Shaping a nanobody against an S1 domain

A phenylalanine sits on a strand of the S1 motif domain of polyribonucleotide nucleotidyltransferase from Endomicrobium trichonymphae, with greasy and charged side chains around it. This domain is our target, and the binder is a 126-residue nanobody. All structures and changes in binding here come from prediction, not experiment.

Target: GKIYKSRVTKIMAFGAFAEILPGKEGLIHISQLSNRHTKRVEDVVKEGDEVKVKVIEIDKQGRINLSIK

Starting nanobody: QVQLVESGGGLVQAGDSLRLSCAASGRTSRLKAMAWFRQAPGKEREFVAAIELSSRTTYYADSVRGRFTISKDNAKNTVNLRMNSLKSEDTAIYYCAASKYGVWDVEFFEDLVEYWGQGTQVTVSS

Predicted starting complex, target first:
């Protein structure tokens, strides 16, 4: 549940990658970009944006899942 | 800076096996996934197989599932592709690839690749 100031580093169809610490990236899945259904990732965020995110899960592969919500 | 060096390509007959290796060097500590892509003459480059380096979770294209096995050496960022039951359709230049983002979604993974090797030719004669 930690909150991080992050910077969006890469936009994909399924979400946006954001750097939360130097060398640490997580994914904001498209379903986590707003409280409503998001049609396109680029409608909400773009590369270089600073966004506050919460870590919602680190999965068994060590992948960091993030939420803007 | 990461350098990827492929080895193990060659000319083989249909039904044969072949093993490709890819050694990653340089600043490899941030790499999350390594993979193989291939490109046949006149065709688009296509995904073959990938492995998450930490968990060793593997992913395969449908065309190679059950015939190819991707694996990682324990001691370092070296991955192998064991190719069994080779067919003429497998003829291609095979490229090693690496990403700091991991695989996440095979359909889009090529866009997450940051480093490419020079490629190694695999030719399967009938």
């Amino acid at each position: 549940g930690k909150i991080y100031k992050s910077r969006v580093t890469k936009i994909m169809a399924f979400g946006a990658f954001a750097e939360i610490l130097p060398g640490k990236e997580g994914l904001i899945h498209i379903s986590q970009l707003s409280n409503r259904h998001t049609k396109r990732v680029e409608d909400v965020v773009k590369e270089g944006d600073e966004v506050k995110v919460k870590v919602i899960e680190i999965d068994k592969q060590g992948r960091i899942n993030l939420s803007i919500k | 800076q990461v350098q990827l060096v492929e080895s193990g390509g060659g000319l083989v007959q249909a039904g044969d096996s072949l093993r490709l290796s890819c050694a990653a060097s340089g600043r490899t500590s941030r790499l999350k996934a390594m993979a193989w892509f291939r490109q046949a003459p006149g065709k688009e480059r296509e995904f073959v197989a990938a492995i998450e380096l930490s968990s060793r979770t593997t992913y395969y294209a449908d065309s190679v599932r059950g015939r190819f096995t991707i694996s990682k050496d324990n001691a370092k960022n070296t991955v192998n592709l064991r190719m069994n039951s080779l067919k003429s359709e497998d003829t291609a230049i095979y490229y090693c690839a690496a990403s700091k983002y991991g695989v996440w979604d095979v359909e889009f993974f090529e866009d997450l690749v940051e480093y490419w090797g020079q490629g190694t030719q695999v030719t399967v004669s009938s």

Numbering is sequential along each chain, not by an antibody scheme. That phenylalanine is the target's Phe17, and the binder's CDR3 loop covers it with Tyr101, Trp104 and Leu112. CDR2 reaches the target's Gln61, and CDR1 its Gly23. Each variant is built on the current lead and compared with it, beginning with the starting design.

W104Y/D111N ranks worse. In the lead, Trp104 lies against the target's Phe14, Phe17, Leu27, Arg63 and Asn65, while Asp111 touches its Met12 and makes a backbone hydrogen bond to its Lys10. The variant has no reliable pose. Tyrosine's smaller ring may cover the patch less well, though the lost charge at 111 could also matter.

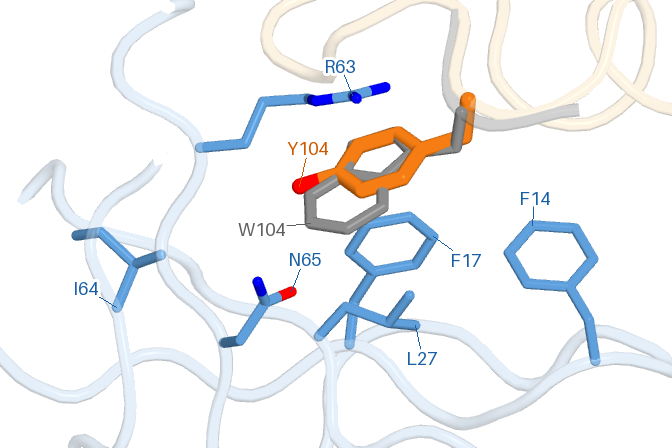
W104Y beside the target's Phe14, Phe17 and Leu27, with the old side chain gray, the new one orange and target residues blue. Here and below, any dashes link polar atoms that lie close in one sampled model; the text follows the consensus of the predictions, so the two can differ.

S54A/S55T/Y101N is predicted to be deleterious. In CDR2, Ser54 has no steady contact and Ser55 rests on the target's Gln61. Tyr101 spans the target's Lys10, Phe17 and Glu25, a surface that a short, polar asparagine would struggle to cover. That is a plausible cause, but the variant cannot be placed with confidence.

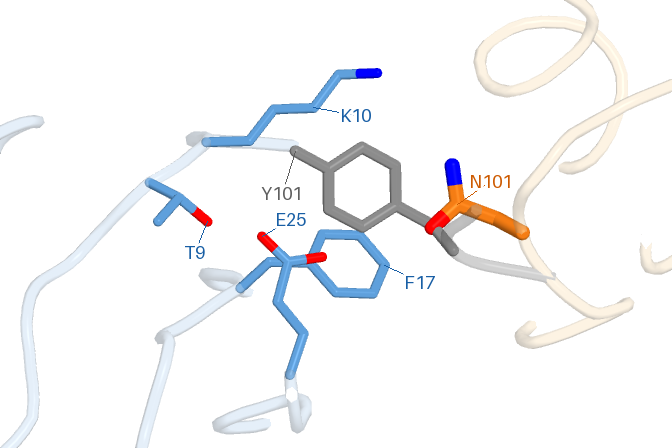
Y101N with the target's Thr9, Lys10, Phe17 and Glu25.

E52Q/G102F ranks higher and becomes the current lead. Glu52 only grazed the target's Arg63, whereas neutral Gln52 hydrogen-bonds to its Gln61. Phe102 lays a ring against the target's Gly62 and Arg63, where glycine made no lasting contact. The binder's Thr57 and Tyr59 also reach Gln61, and the backbone of Val103 bonds to Arg63. Both mutations add contacts, so the credit is shared.

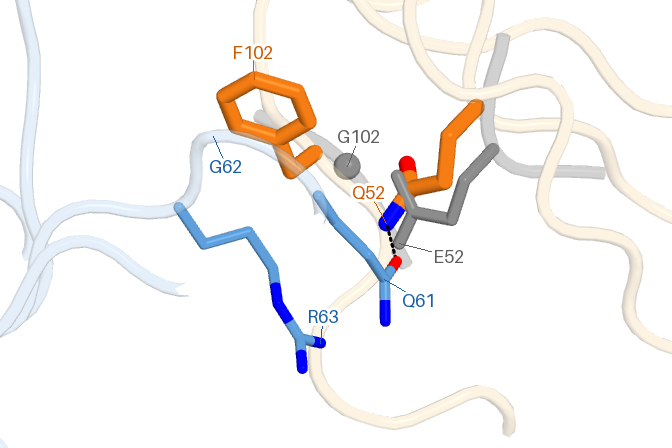
G102F and E52Q with the target's Gln61, Gly62 and Arg63.

Q52H/V103D/W104V is far inferior by the score, and no dependable pose emerges. It replaces the glutamine that bonds to the target's Gln61, puts a charge at 103, and shrinks Trp104, which by now also touches the target's Ile64. Valine probably leaves much of that largely nonpolar patch uncovered.

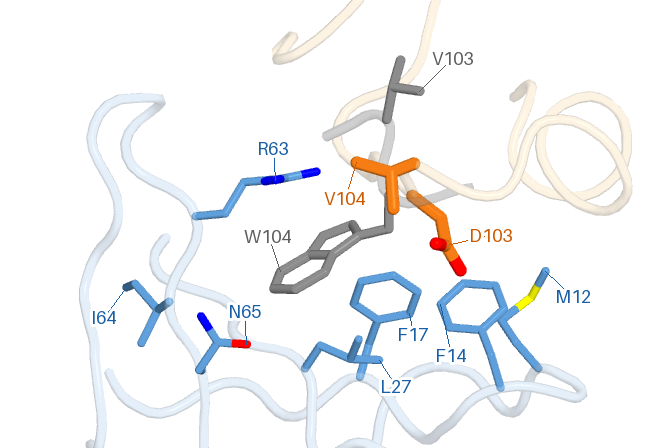
W104V and V103D laid onto the earlier design's pose, near the target's Phe14, Phe17, Leu27 and Arg63.

V103I/F108Y/D111E is predicted to be beneficial, and all three mutations are carried forward. Ile103 keeps the backbone bond to the target's Arg63, and Tyr108 sits on its Ala13 and Phe14 as phenylalanine did. Glu111 retains the backbone bond to the target's Lys10 and reaches Met12, a contact Asp111 no longer made in the previous lead. Slightly larger side chains may fit more snugly, but none is tested alone.

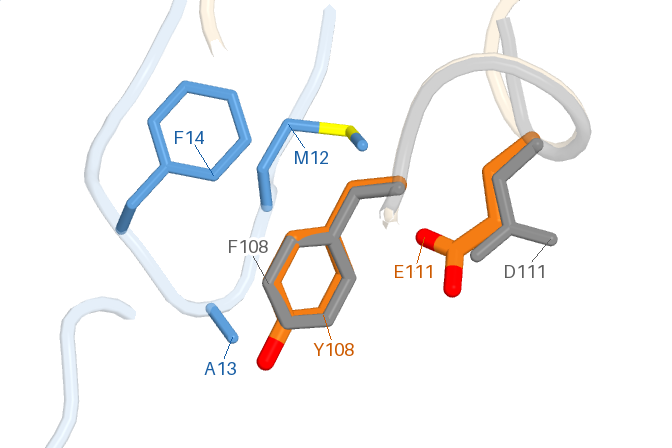
F108Y and D111E with the target's Met12, Ala13 and Phe14.

Q52E/F102N/I103V ranks much lower. Glu52 loses the hydrogen bond to the target's Gln61, Asn102 touches its Arg63 but not Gly62, and Val103 has no steady contact. The loosening seems to spread: Tyr101 loses a hydrogen bond to the target's Thr9 and its contact with Glu25, while Trp104 lets go of Ile64.

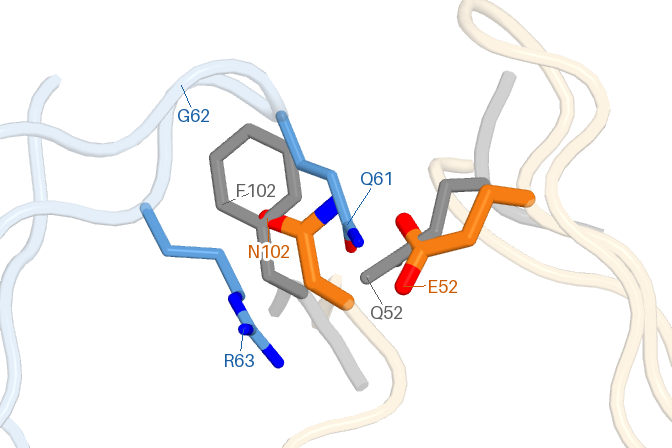
F102N and Q52E with the target's Gln61, Gly62 and Arg63.

Q52E/E111D is predicted to be severely damaging. Asp111 keeps the same contacts with the target's Lys10 and Met12, while Glu52 merely brushes its Gln61 and Arg63. The visible loss is therefore at 52, where glutamine's amide can donate a hydrogen bond and glutamate's carboxylate cannot. An effect from 111 remains possible.

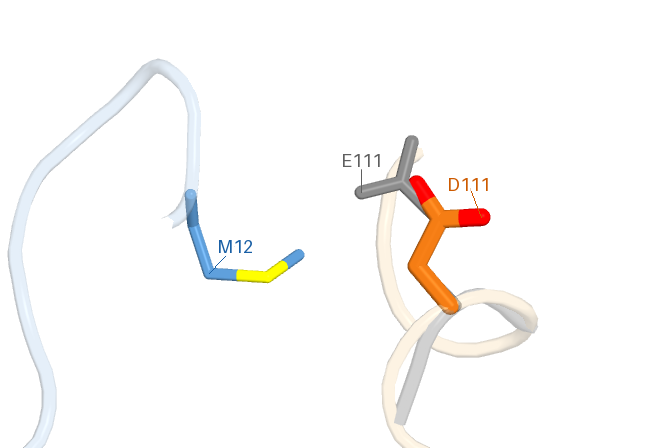
E111D next to the target's Met12.

Y59N/W104L ranks far worse. In the current lead, the binder's Tyr59 only skims the target's Gln61 and Arg63, so Trp104 has much more to lose. Leucine is hydrophobic but lacks the broad, flat indole, which suggests that greasiness alone is not enough. Without a trustworthy pose, this remains an inference.

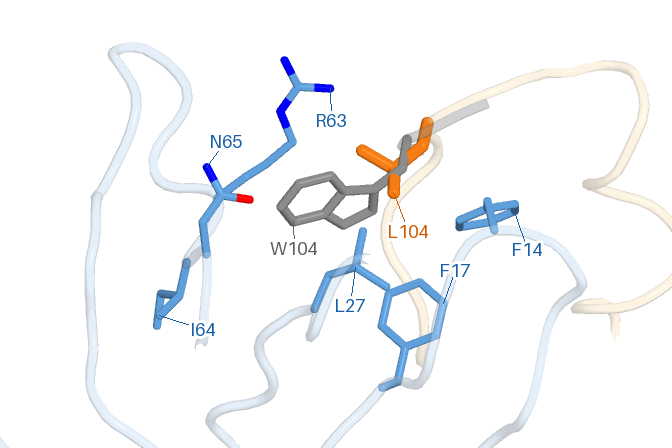
W104L among the target's Phe14, Phe17, Leu27 and Arg63.

Y101S/F102H/Y108F is inferior by the score. Ser101 hydrogen-bonds to the target's Glu25 but gives up tyrosine's bond to Thr9 and its packing on Phe17. His102 stays on the target's Arg63 and trades the Gly62 contact for a bond to the backbone of Gln61. Phe108 keeps the same partners as tyrosine. The new polar contacts apparently fail to repay the lost aromatic packing.

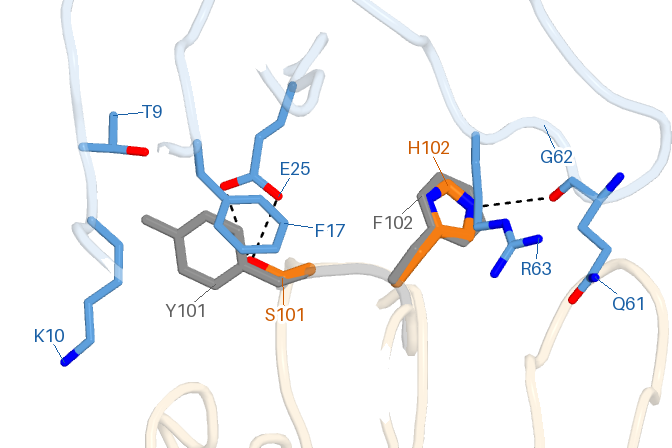
Y101S and F102H with the target's Thr9, Phe17, Glu25, Gln61 and Arg63.

Q52N/I103V ranks far lower and yields no convincing pose. Each side chain loses just one carbon. Asparagine keeps the amide but may be too short to reach the target's Gln61. Ile103 bonds to the target's Arg63 through its backbone, which valine also managed in an earlier lead, so any cost there may be indirect.

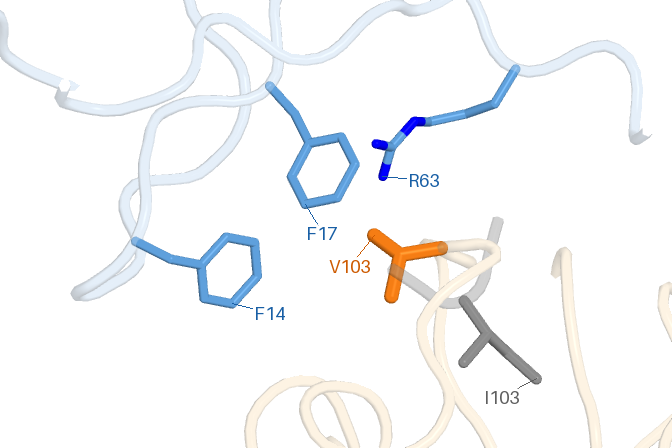
I103V near the target's Phe14, Phe17 and Arg63.

S29F/F102Q/E111D is predicted to be deleterious. CDR1 position 29 has no steady target contact before or after. Gln102 behaves like the histidine, bonding to the backbone of the target's Gln61 and touching Arg63 but leaving Gly62. Asp111 now hardly meets the target's Lys10 and Met12. A new bond from the binder's Lys32 to the backbone of the target's Gly23 does not appear to compensate.

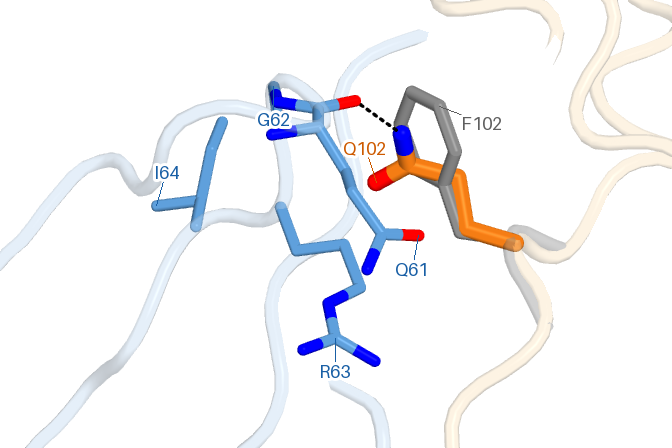
F102Q with the target's Gln61, Gly62, Arg63 and Ile64.

R30N/S55L ranks worse. Asn30 drops arginine's faint contact with the target's Gly23, while Leu55 adds the target's Lys60 to the existing Gln61 contact. Farther away, Tyr101 loses its bond to the target's Thr9. A bulky leucine on this polar loop may shift the binder, though the local contacts do not explain the result.

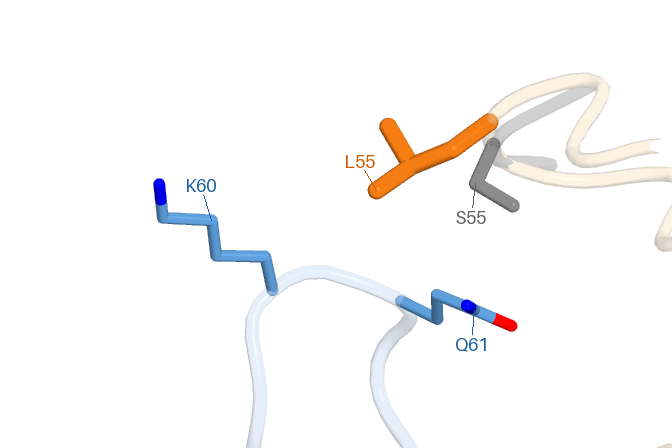
S55L with the target's Lys60 and Gln61.

L112I/E114D is superior by the score and takes over as the current lead. Ile112 keeps leucine's contacts with the target's Lys10 and Met12 but loses Phe17, and position 114 has no steady contact in either form. Over in CDR2, Ser54 gains a bond to the backbone of the target's Gln61. A subtle reseating is possible, but the mutated residues' own contacts offer no explanation.

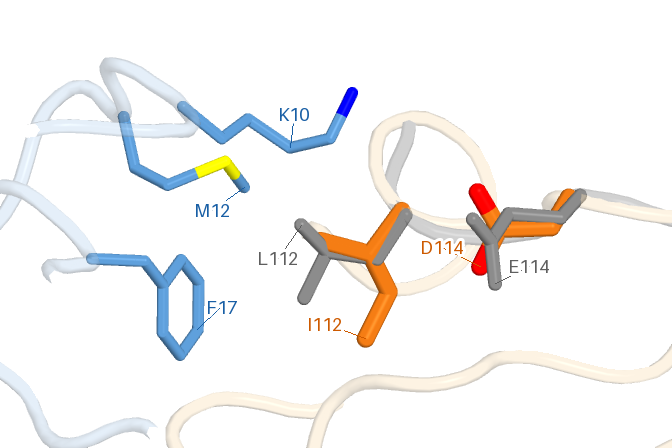
L112I and E114D with the target's Lys10, Met12 and Phe17.

R30S/R56G is predicted to be neutral, and the lead is kept. Ser30 gives up Arg30's contact with the target's Gly23, and CDR2 position 56 has no regular partner either way. Neither arginine seems to contribute much.

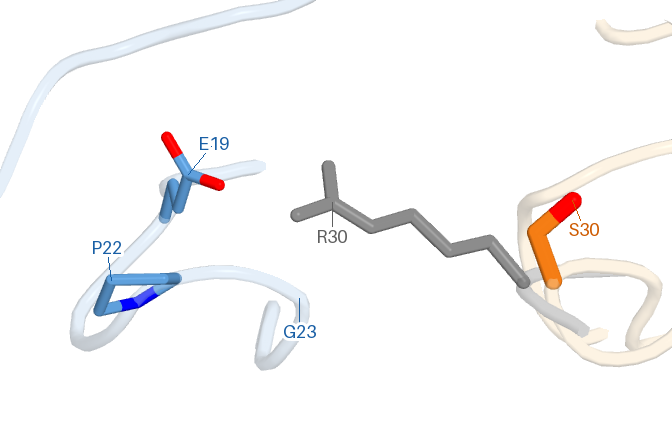
R30S near the target's Glu19, Pro22 and Gly23.

F102Q/Y108D ranks much worse. Gln102 retains only the target's Arg63. Asp108 still touches the target's Met12 and Phe14 but loses Ala13, and it sets a charge on a nonpolar surface, which is probably costly. Ser54's bond to the target's Gln61 also goes. The binder's Lys32 gains a salt bridge to the target's Glu25, and Tyr101 packs against Thr9, without rescuing the variant.

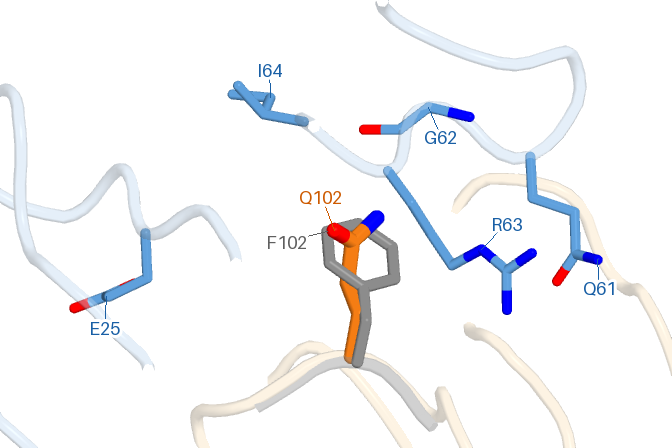
F102Q with the target's Glu25, Gln61, Gly62 and Arg63.

Q52E/F102Q is predicted to be damaging. Both Glu52 and Ser54 lose their positions' hydrogen bonds to the target's Gln61. Gln102 bonds to that residue's backbone and stays on Arg63, but again leaves Gly62. Its bond may partly offset the losses, since the drop is milder than for the earlier Q52E variants, although those were made on a different lead.

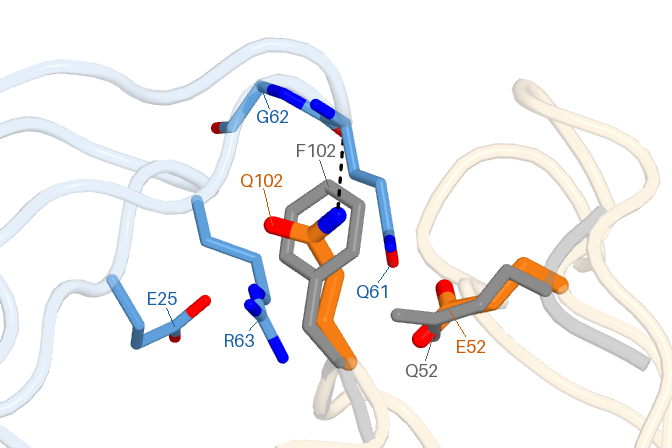
F102Q and Q52E with the target's Gln61, Gly62 and Arg63.

Q52E/W104Y/I112L is far inferior by the score. Glu52 swaps the bond to the target's Gln61 for a salt bridge with Arg63, and Leu112 regains the target's Phe17. Tyr104 covers the target's Phe14, Phe17 and Leu27 but misses Arg63, Ile64 and Asn65, supporting the idea that tryptophan's reach matters. Elsewhere, Phe102 gains the target's Gln61 and Tyr101 bonds to its Glu25 instead of Thr9, while Arg30 and Ser54 lose their contacts.

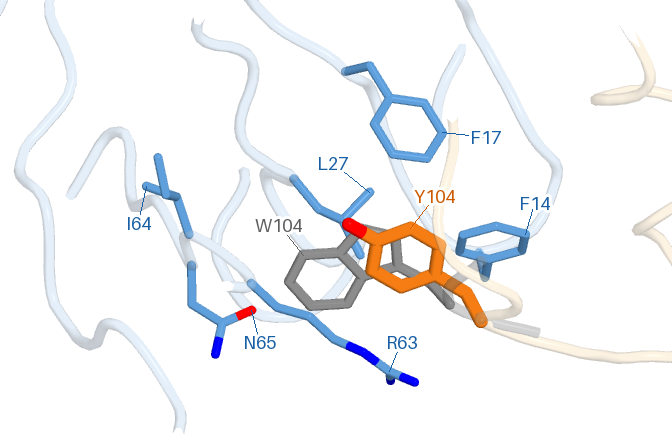
W104Y with the target's Phe14, Phe17, Leu27, Arg63, Ile64 and Asn65.

The best design overall carries E52Q/G102F/V103I/F108Y/D111E/L112I/E114D. It ranks far higher than the start, and its predicted interface is moderately confident.

Final nanobody: QVQLVESGGGLVQAGDSLRLSCAASGRTSRLKAMAWFRQAPGKEREFVAAIQLSSRTTYYADSVRGRFTISKDNAKNTVNLRMNSLKSEDTAIYYCAASKYFIWDVEYFEEIVDYWGQGTQVTVSS

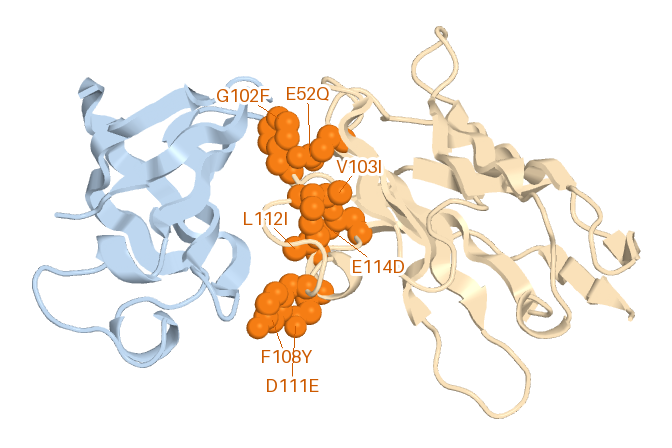
The final complex, with the target pale blue, the binder pale orange and side chains that differ from the start as orange spheres.

Since mutations always came in groups, the lessons for single positions are inferences. The predictions favor an aromatic CDR3: tryptophan at 104 stretching from the target's Phe14, Phe17 and Leu27 to its Arg63, Ile64 and Asn65, tyrosine at 101 over its Phe17 and bonded to Thr9, phenylalanine at 102 on its Gly62 and Arg63, and an aromatic ring at 108 on its Met12, Ala13 and Phe14. Isoleucine at 103 and 112 and glutamate at 111 accompany the best ranking, on weaker evidence.

At the target's Gln61, the predictions favor neutral hydrogen-bonding partners from CDR2, with glutamine at 52 supported by serines at 54 and 55. The binder's arginines at 30 and 56 look dispensable. What the predictions disfavor is an acid or a shorter amide at 52, anything smaller at 104, and trading the other CDR3 rings for polar side chains, even when the trade brings a new hydrogen bond or salt bridge.